User: The target is the bacterial nucleoid-associated protein DD979_10360: MKGGLGNMMKQAQKMQQEMQKVQEDIARMEVTGESGGGLVKVVMNGQHELRRVEIDDSLMGDDKDMLEDLVAAAVNDAAHRVDKESKERMAGVTAGLNLPGGLKMPF

The starting nanobody, numbered sequentially, is: QLQLVESGGGLVQAGGSMRLSCAASGTFDIAVMGWHRQAPGKQRELVAKILRKIIQYDDSVKGRFTISRDNTKNTVYLQMNSLKVEDTAVYYCAAELSSNLSYYYWGQGTQVTVSS

The two are predicted to dock like this:
């Protein structure tokens, strides 16, 4: 009895420490979102902050509406990629730690 | 949903020419049309694309390949001249709808083989 409960508490504490590390790694990771077949590329980190916007020189003409649509699409693409990668990395941590009763962390 | 059908591939001798066509289904408003290719053991790479008046080519095909588009038929063409053995690949038509500028639709691919 004594070893079972104490062992579960140690495993839960280790899981929280590992989840915090993954969340910090997620915050620093970067993804690239694209639109127009690569005419606009943006780099976004795991906190959804844009780090860089690259716009192909061919878009610097007179079609402002197309440029605006492509920038918005590239940002949304990057945001979706951040969300997908964050979910995958967090799922890997919870799958590697066997919580009692199949509990999942609410992160 | 949007379907892309390529045609025009086949076998051709080095130095020869070939024209690929790709027809898009329906009446969708298509912003980008283009061609990519994948040689055995390599990643799929851009060959050419067209968005309104914007045309881009991969450096390896500039001066030899010409992309054009018939907006009334939602059809894109790739005229390939001065073909080299290195141009051997499966050529895929690609498109992006104006309603989703980050989602690529792909054709089934057509084989182009350039013999020496």
């Amino acid at each position: 009895m004594k070893g079972g409960l104490g062992n579960m508490m140690k495993q839960a504490q280790k899981m929280q420490q590992e989840m915090q590390k993954v969340q910090e790694d997620i915050a620093r990771m970067e993804v690239t979102g694209e639109s127009g077949g690569g005419l606009v590329k943006v780099v976004m980190n795991g906190q959804h902050e844009l780090r860089r916007v690259e716009i192909d020189d061919s878009l610097m003409g007179d079609d402002k509406d197309m440029l605006e649509d492509l920038v918005a699409a590239a940002v949304n693409d990057a945001a979706h990629r951040v969300d997908k990668e964050s979910k995958e990395r967090m799922a890997g941590v919870t799958a590697g730690l066997n919580l009692p009763g199949g509990l999942k962390m609410p992160f | 949903q949007l379907q892309l059908v390529e045609s025009g591939g086949g076998l051709v001798q080095a130095g020869g020419s070939m024209r690929l066509s790709c027809a898009a289904s329906g009446t969708f408003d298509i912003a980008v049309m283009g061609w990519h290719r994948q040689a055995p053991g390599k990643q799929r790479e851009l060959v050419a694309k067209i968005l309104r008046k914007i045309i881009q080519y991969d450096d390896s095909v500039k001066g030899r390949f010409t992309i054009s588009r018939d907006n009334t038929k939602n059809t894109v063409y790739l005229q390939m001249n001065s073909l080299k053995v290195e141009d051997t690949a499966v050529y895929y038509c690609a498109a992006e709808l104006s309603s989703n500028l980050s989602y690529y639709y792909w054709g089934q691919g057509t084989q182009v083989t350039v013999s020496s």

Expert: All structures and outcomes here are computed predictions, not assay measurements.

User: Characterise the effect of the nanobody mutations p.Lys49Tyr/p.Arg52Tyr/p.Tyr104Asn on binding.

Expert: Unfavourable: predicted binding suffers. Originally, binder Lys49 and Tyr104 hydrogen-bond to the backbone of the target's Gly36–Gly37 loop, and Arg52 forms a salt bridge with target Asp63. Tyrosine cannot keep that bridge, but the candidate has no reliable placement to show what matters.

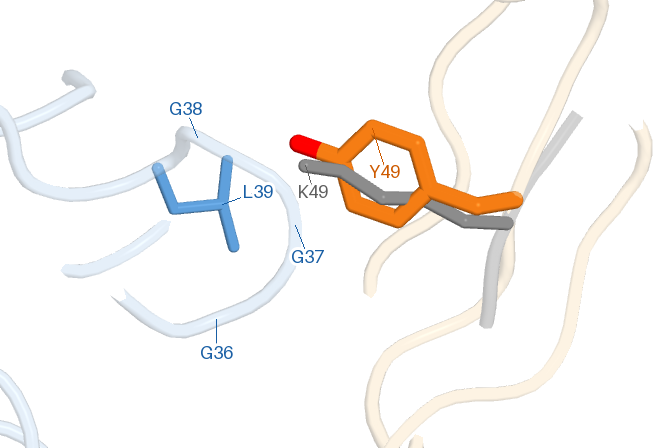
Binder p.Lys49Tyr beside target Gly36 to Leu39, with the old side chain gray, the new orange and target residues blue. Here and below, any dashes link polar atoms that lie close in one sampled model; the text counts only contacts that most of the models share.

User: How would you describe the impact of p.Gln56Arg/p.Glu96Leu/p.Tyr104Leu?

Expert: Negative, the prediction suggests. Binder Gln56 originally hydrogen-bonds to target Asp56, and Glu96 and Tyr104 to the target's glycine loop. The new arrangement is uncertain, but leucine side chains cannot make such bonds.

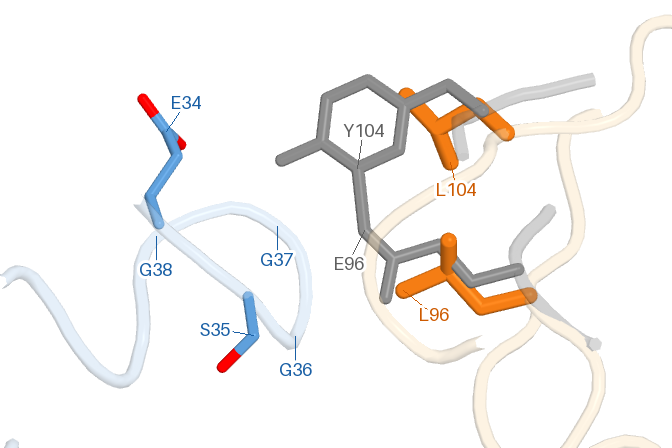
Mutations p.Glu96Leu/p.Tyr104Leu beside target Glu34 to Gly38.

User: Choose one label for p.Lys49Arg/p.Ile54Val/p.Leu101Phe: beneficial, detrimental, or neutral.

Expert: Detrimental, as modelled. Binder Ile54 starts against target Ser58 and Leu59, and Leu101 against the target helix at Asp69, Leu70 and Ala73. The mutations conserve charge or hydrophobicity, so shape may matter, though the new contacts are unresolved.

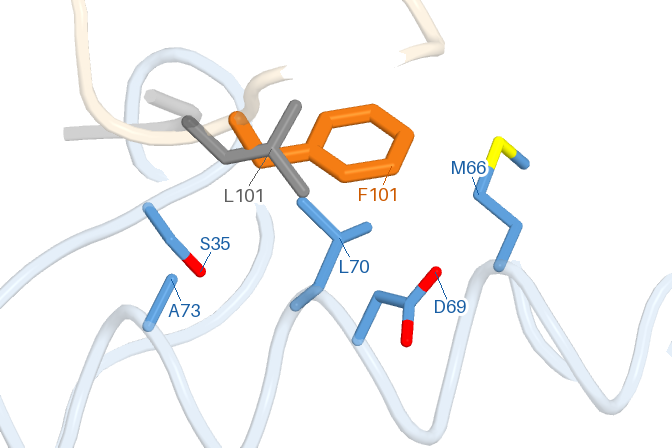
Mutation p.Leu101Phe near target Asp69, Leu70 and Ala73.

User: Indicate whether p.Arg52Met/p.Glu96Asn/p.Ser102His raises, lowers, or preserves binding.

Expert: Lowers it, by prediction. Methionine removes the charge behind Arg52's bridge, and histidine may crowd the spot where binder Ser102 hydrogen-bonds to the backbone of target Glu34 and Ala73. No dependable structure confirms this.

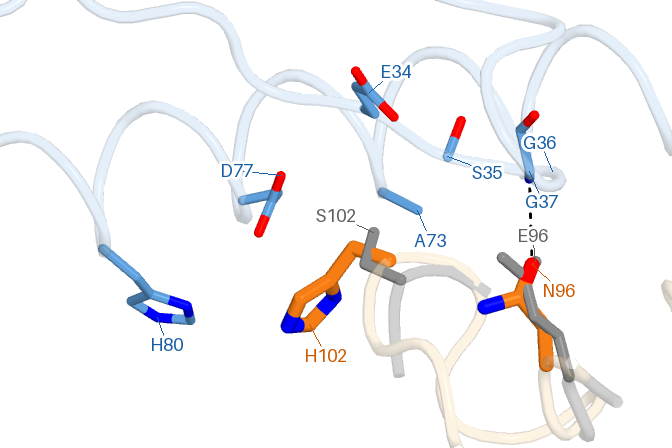
Mutations p.Glu96Asn/p.Ser102His near target Glu34, Gly36, Ala73 and Asp77.

User: Characterise the effect of p.Lys49Arg/p.Arg52Tyr/p.Ser102Glu.

Expert: Unfavourable: computed binding suffers. Binder Ser102 lies against target Asp77, which could repel a glutamate, and position 52 again loses its charge. How this candidate sits is unclear.

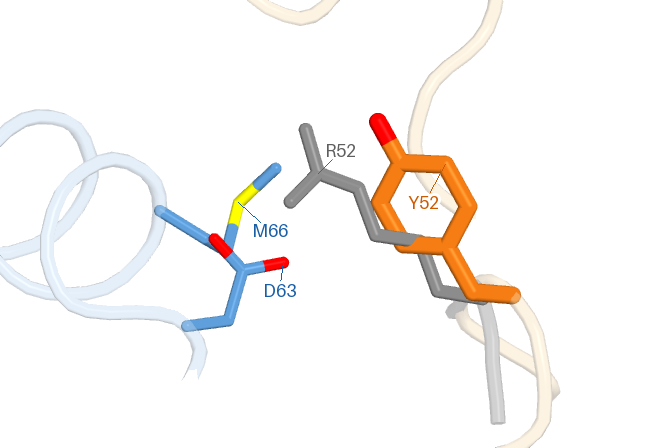
Mutation p.Arg52Tyr, overlaid on the earlier pose, near target Asp63 and Met66.

User: How would you describe the impact of p.Ile54Thr/p.Ser102Ala/p.Tyr104His?

Expert: Negative, according to the prediction, so the starting nanobody remains the best design so far. Threonine offers target Leu59 less hydrophobic surface, and binder positions 102 and 104 lose hydroxyls suited to bonding the target backbone. Without a trustworthy complex, these are only possible causes.

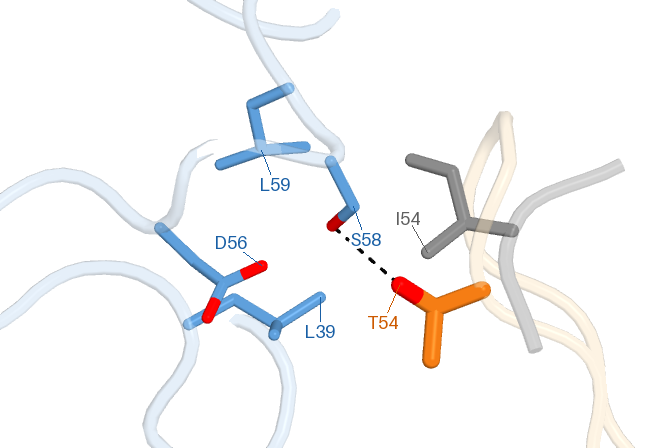
Mutation p.Ile54Thr near target Ser58 and Leu59.

User: Choose one label for p.Lys49Asn/p.Gln56Asn/p.Tyr104Thr: beneficial, detrimental, or neutral.

Expert: Beneficial, with a large predicted gain, making this the best design so far. Binder Asn49 keeps the bond to target Gly36, Asn56 trades target Asp56 for a bond to Ser58 and contact with Leu39, and Thr104 makes no lasting contact. Binder Leu46 and Leu51 now reach target Leu39, while Arg52 switches its bridge to target Asp69. Shorter side chains may let the hydrophobic surfaces meet, though no single mutation can take the credit.

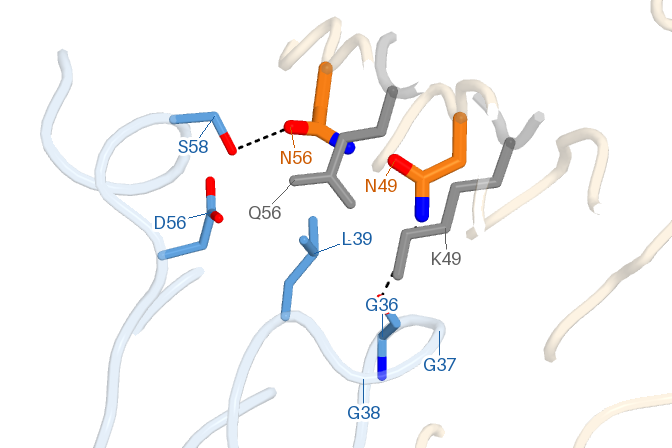
Mutations p.Lys49Asn/p.Gln56Asn near target Gly36, Leu39 and Ser58.

User: Building on that design, indicate whether p.Arg52Leu/p.Glu96Asp/p.Ser102Gly raises, lowers, or preserves binding.

Expert: Lowers it sharply in the prediction, leaving the placement uncertain. Leucine cannot bridge to target Asp69, aspartate may fall short of the target's glycine loop, and glycine offers target Asp77 no side chain.

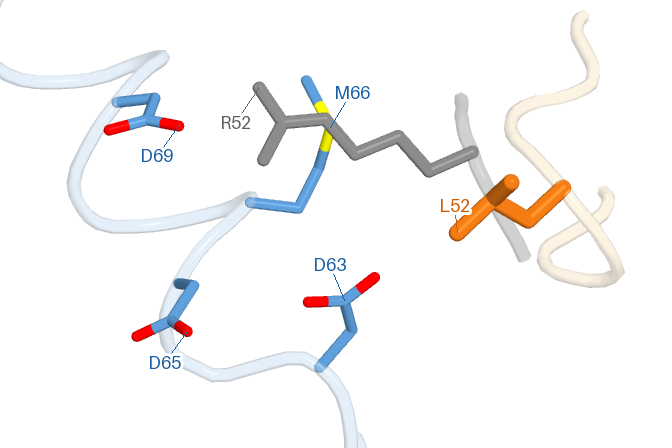
Mutation p.Arg52Leu, overlaid on the earlier pose, near target Met66 and Asp69.

User: Characterise the effect of p.Asn49Phe/p.Arg52Ile/p.Ile54Trp.

Expert: Unfavourable: modelled binding suffers greatly. Nonpolar groups replace the binder's partners for target Gly36 and Asp69, and tryptophan may not fit where Ile54 meets target Leu59, Asp63 and Met66. No convincing arrangement emerges.

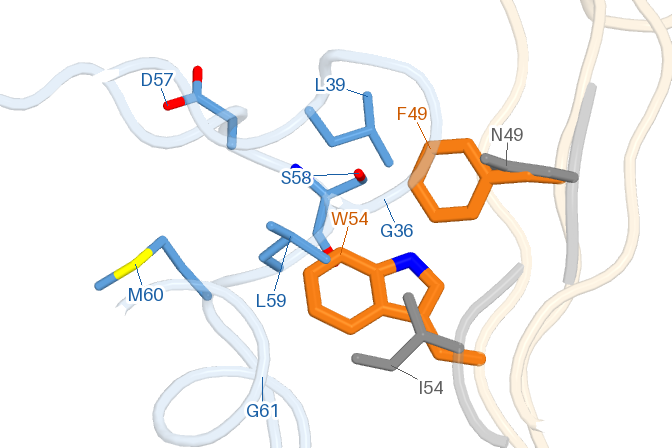
Mutations p.Asn49Phe/p.Ile54Trp, overlaid on the earlier pose, near target Gly36, Leu39 and Leu59.

User: How would you describe the impact of p.Ile54Ser/p.Glu96Val/p.Ser102Phe?

Expert: Strongly negative, as computed. Binder Ser54 swaps isoleucine's packing for a bond to the backbone of target Ser58, while Phe102 keeps contact with target Asp77. Val96 still touches target Gly36, but its position and Asn49 both lose their hydrogen bonds to that loop, a plausible cost.

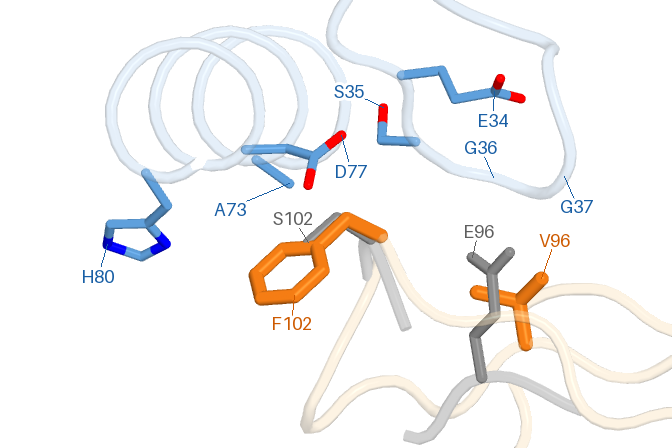
Mutations p.Glu96Val/p.Ser102Phe near target Gly36, Gly37 and Asp77.

User: Choose one label for p.Asn49Tyr/p.Ile54Thr/p.Asn56Tyr: beneficial, detrimental, or neutral.

Expert: Beneficial, by prediction, and this becomes the best design so far. Binder Tyr49 lies against target Gly36 and Gly37, and Tyr56 against target Leu39, Asp56 and Ser58. Thr54 retains target Leu59, and binder Lys53 reaches target Asp63. Broad ring contacts may outweigh the asparagines' lost hydrogen bonds, especially as glycines leave the backbone exposed. Tyr49 and Thr54 also appear in earlier losing candidates, so their company seems to matter.

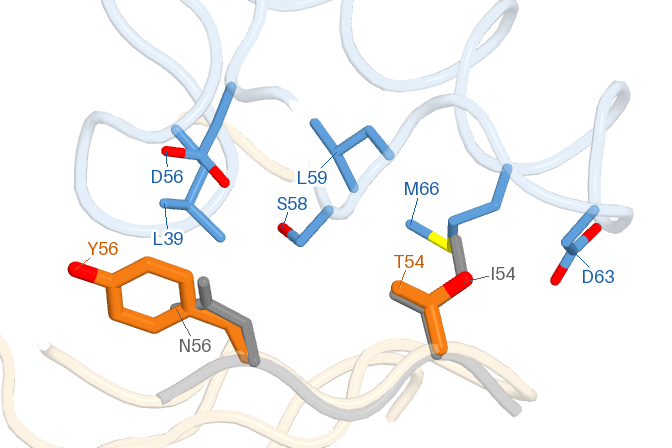
Mutations p.Ile54Thr/p.Asn56Tyr near target Leu39, Asp56, Ser58 and Leu59.

User: From there, indicate whether p.Arg52Glu/p.Tyr56Ser/p.Ser102Gly raises, lowers, or preserves binding.

Expert: Lowers it greatly, as modelled. Glutamate could repel target Asp69, which arginine attracts, and serine lacks the ring covering target Leu39. The candidate's own contacts cannot be established.

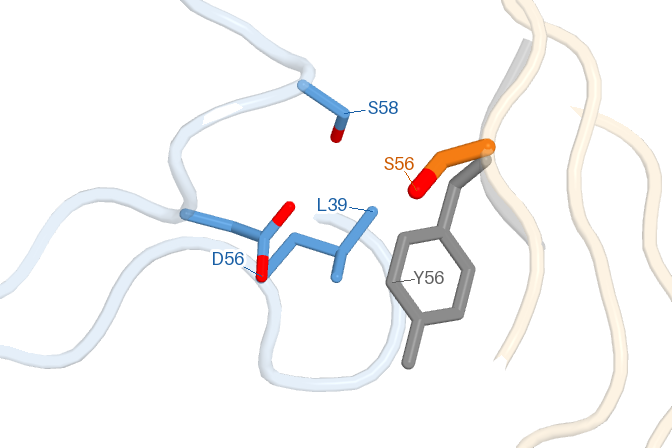
Mutation p.Tyr56Ser, overlaid on the earlier pose, near target Leu39, Asp56 and Ser58.

User: Characterise the effect of p.Leu51Phe/p.Leu101Ile/p.Ser102Asn.

Expert: Unfavourable: expected binding suffers badly. Binder Leu51 nestles among target Leu39, Leu59, Met66 and Leu70, and binder Leu101 shares the last two. A ring or different branching may spoil that fit, though the resulting geometry is unreliable.

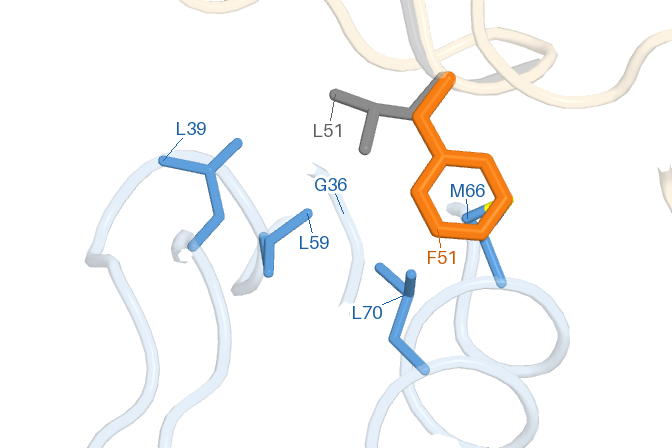
Mutation p.Leu51Phe, overlaid on the earlier pose, among target Leu39, Leu59, Met66 and Leu70.

User: How would you describe the impact of p.Lys53Ser/p.Thr54Ile/p.Tyr56Asn?

Expert: Very negative in the prediction, with no settled binding position. Binder Ile54 and Asn56 both served an earlier best design, so they may suit Tyr49 poorly, or losing Lys53 beside target Asp63 may hurt. The contacts cannot decide.

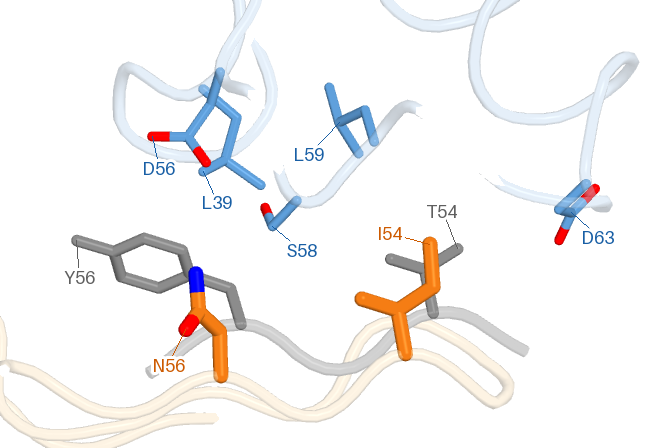
Mutations p.Thr54Ile/p.Tyr56Asn near target Leu39, Ser58 and Leu59.

User: Choose one label for p.Tyr49Lys/p.Ile55Thr/p.Tyr56Asn: beneficial, detrimental, or neutral.

Expert: Detrimental, with a large computed loss. Binder Lys49 touches target Gly37 and Leu39, Asn56 hydrogen-bonds to target Asp56 and Ser58, and position 55 still only grazes Ser58. However, binder Leu46 loses target Leu39, Leu51 loses target Leu59, and Glu96 loses its bond to target Gly36. The added polar contacts apparently fail to compensate.

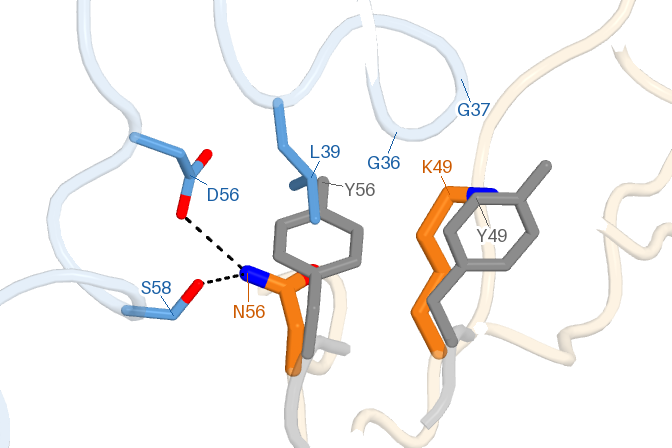
Mutations p.Tyr49Lys/p.Tyr56Asn near target Gly37, Leu39, Asp56 and Ser58.

User: Indicate whether p.Tyr49Asp/p.Leu51Ile/p.Leu101Lys raises, lowers, or preserves binding.

Expert: Lowers it steeply, by prediction. Aspartate removes the ring over the target's glycines, while isoleucine and lysine bring a new shape and a charge to hydrophobic target Met66 and Leu70. Any could hurt, and no credible structure separates them.

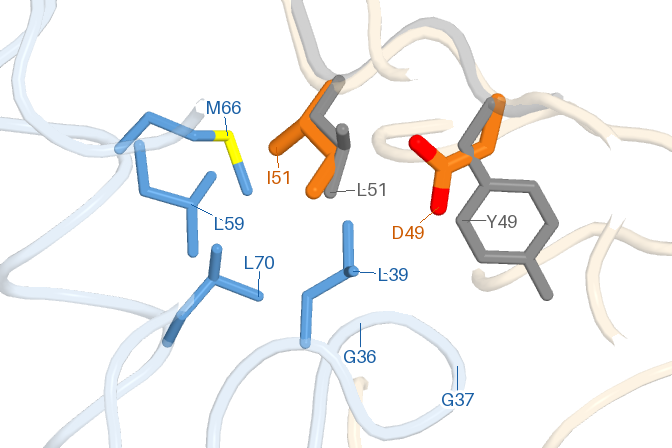
Mutations p.Tyr49Asp/p.Leu51Ile, overlaid on the earlier pose, near target Gly36, Leu39 and Met66.

User: Which design is best overall, and what does this target want?

Expert: The best carries p.Lys49Tyr/p.Ile54Thr/p.Gln56Tyr/p.Tyr104Thr and is predicted to bind far better than the start, with a confidently modelled interface: QLQLVESGGGLVQAGGSMRLSCAASGTFDIAVMGWHRQAPGKQRELVAYILRKTIYYDDSVKGRFTISRDNTKNTVYLQMNSLKVEDTAVYYCAAELSSNLSYTYWGQGTQVTVSS

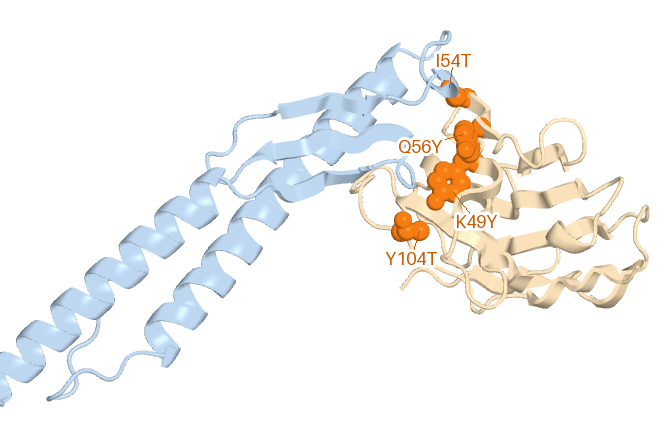
The final complex, with the target pale blue, the binder pale orange and side chains differing from the start as orange spheres.

The predictions favour binder leucines at 46, 51 and 101 covering the target's hydrophobic patch of Leu39, Leu59, Met66 and Leu70, with binder Thr54 and Tyr56 alongside. At the target's glycine loop, they favour the binder's Tyr49 ring and hydrogen bonds from Glu96 and the Leu101 backbone. Positive Arg52 and Lys53 suit target Asp69 and Asp63, and small Ser102 sits against target Asp77, while binder position 104 needs no steady contact.

They disfavour candidates that remove Arg52's charge, replace Glu96 or Ser102, reshape or charge the central leucines, or shrink Tyr56. Since every mutation comes with others, these preferences describe combinations rather than isolated effects.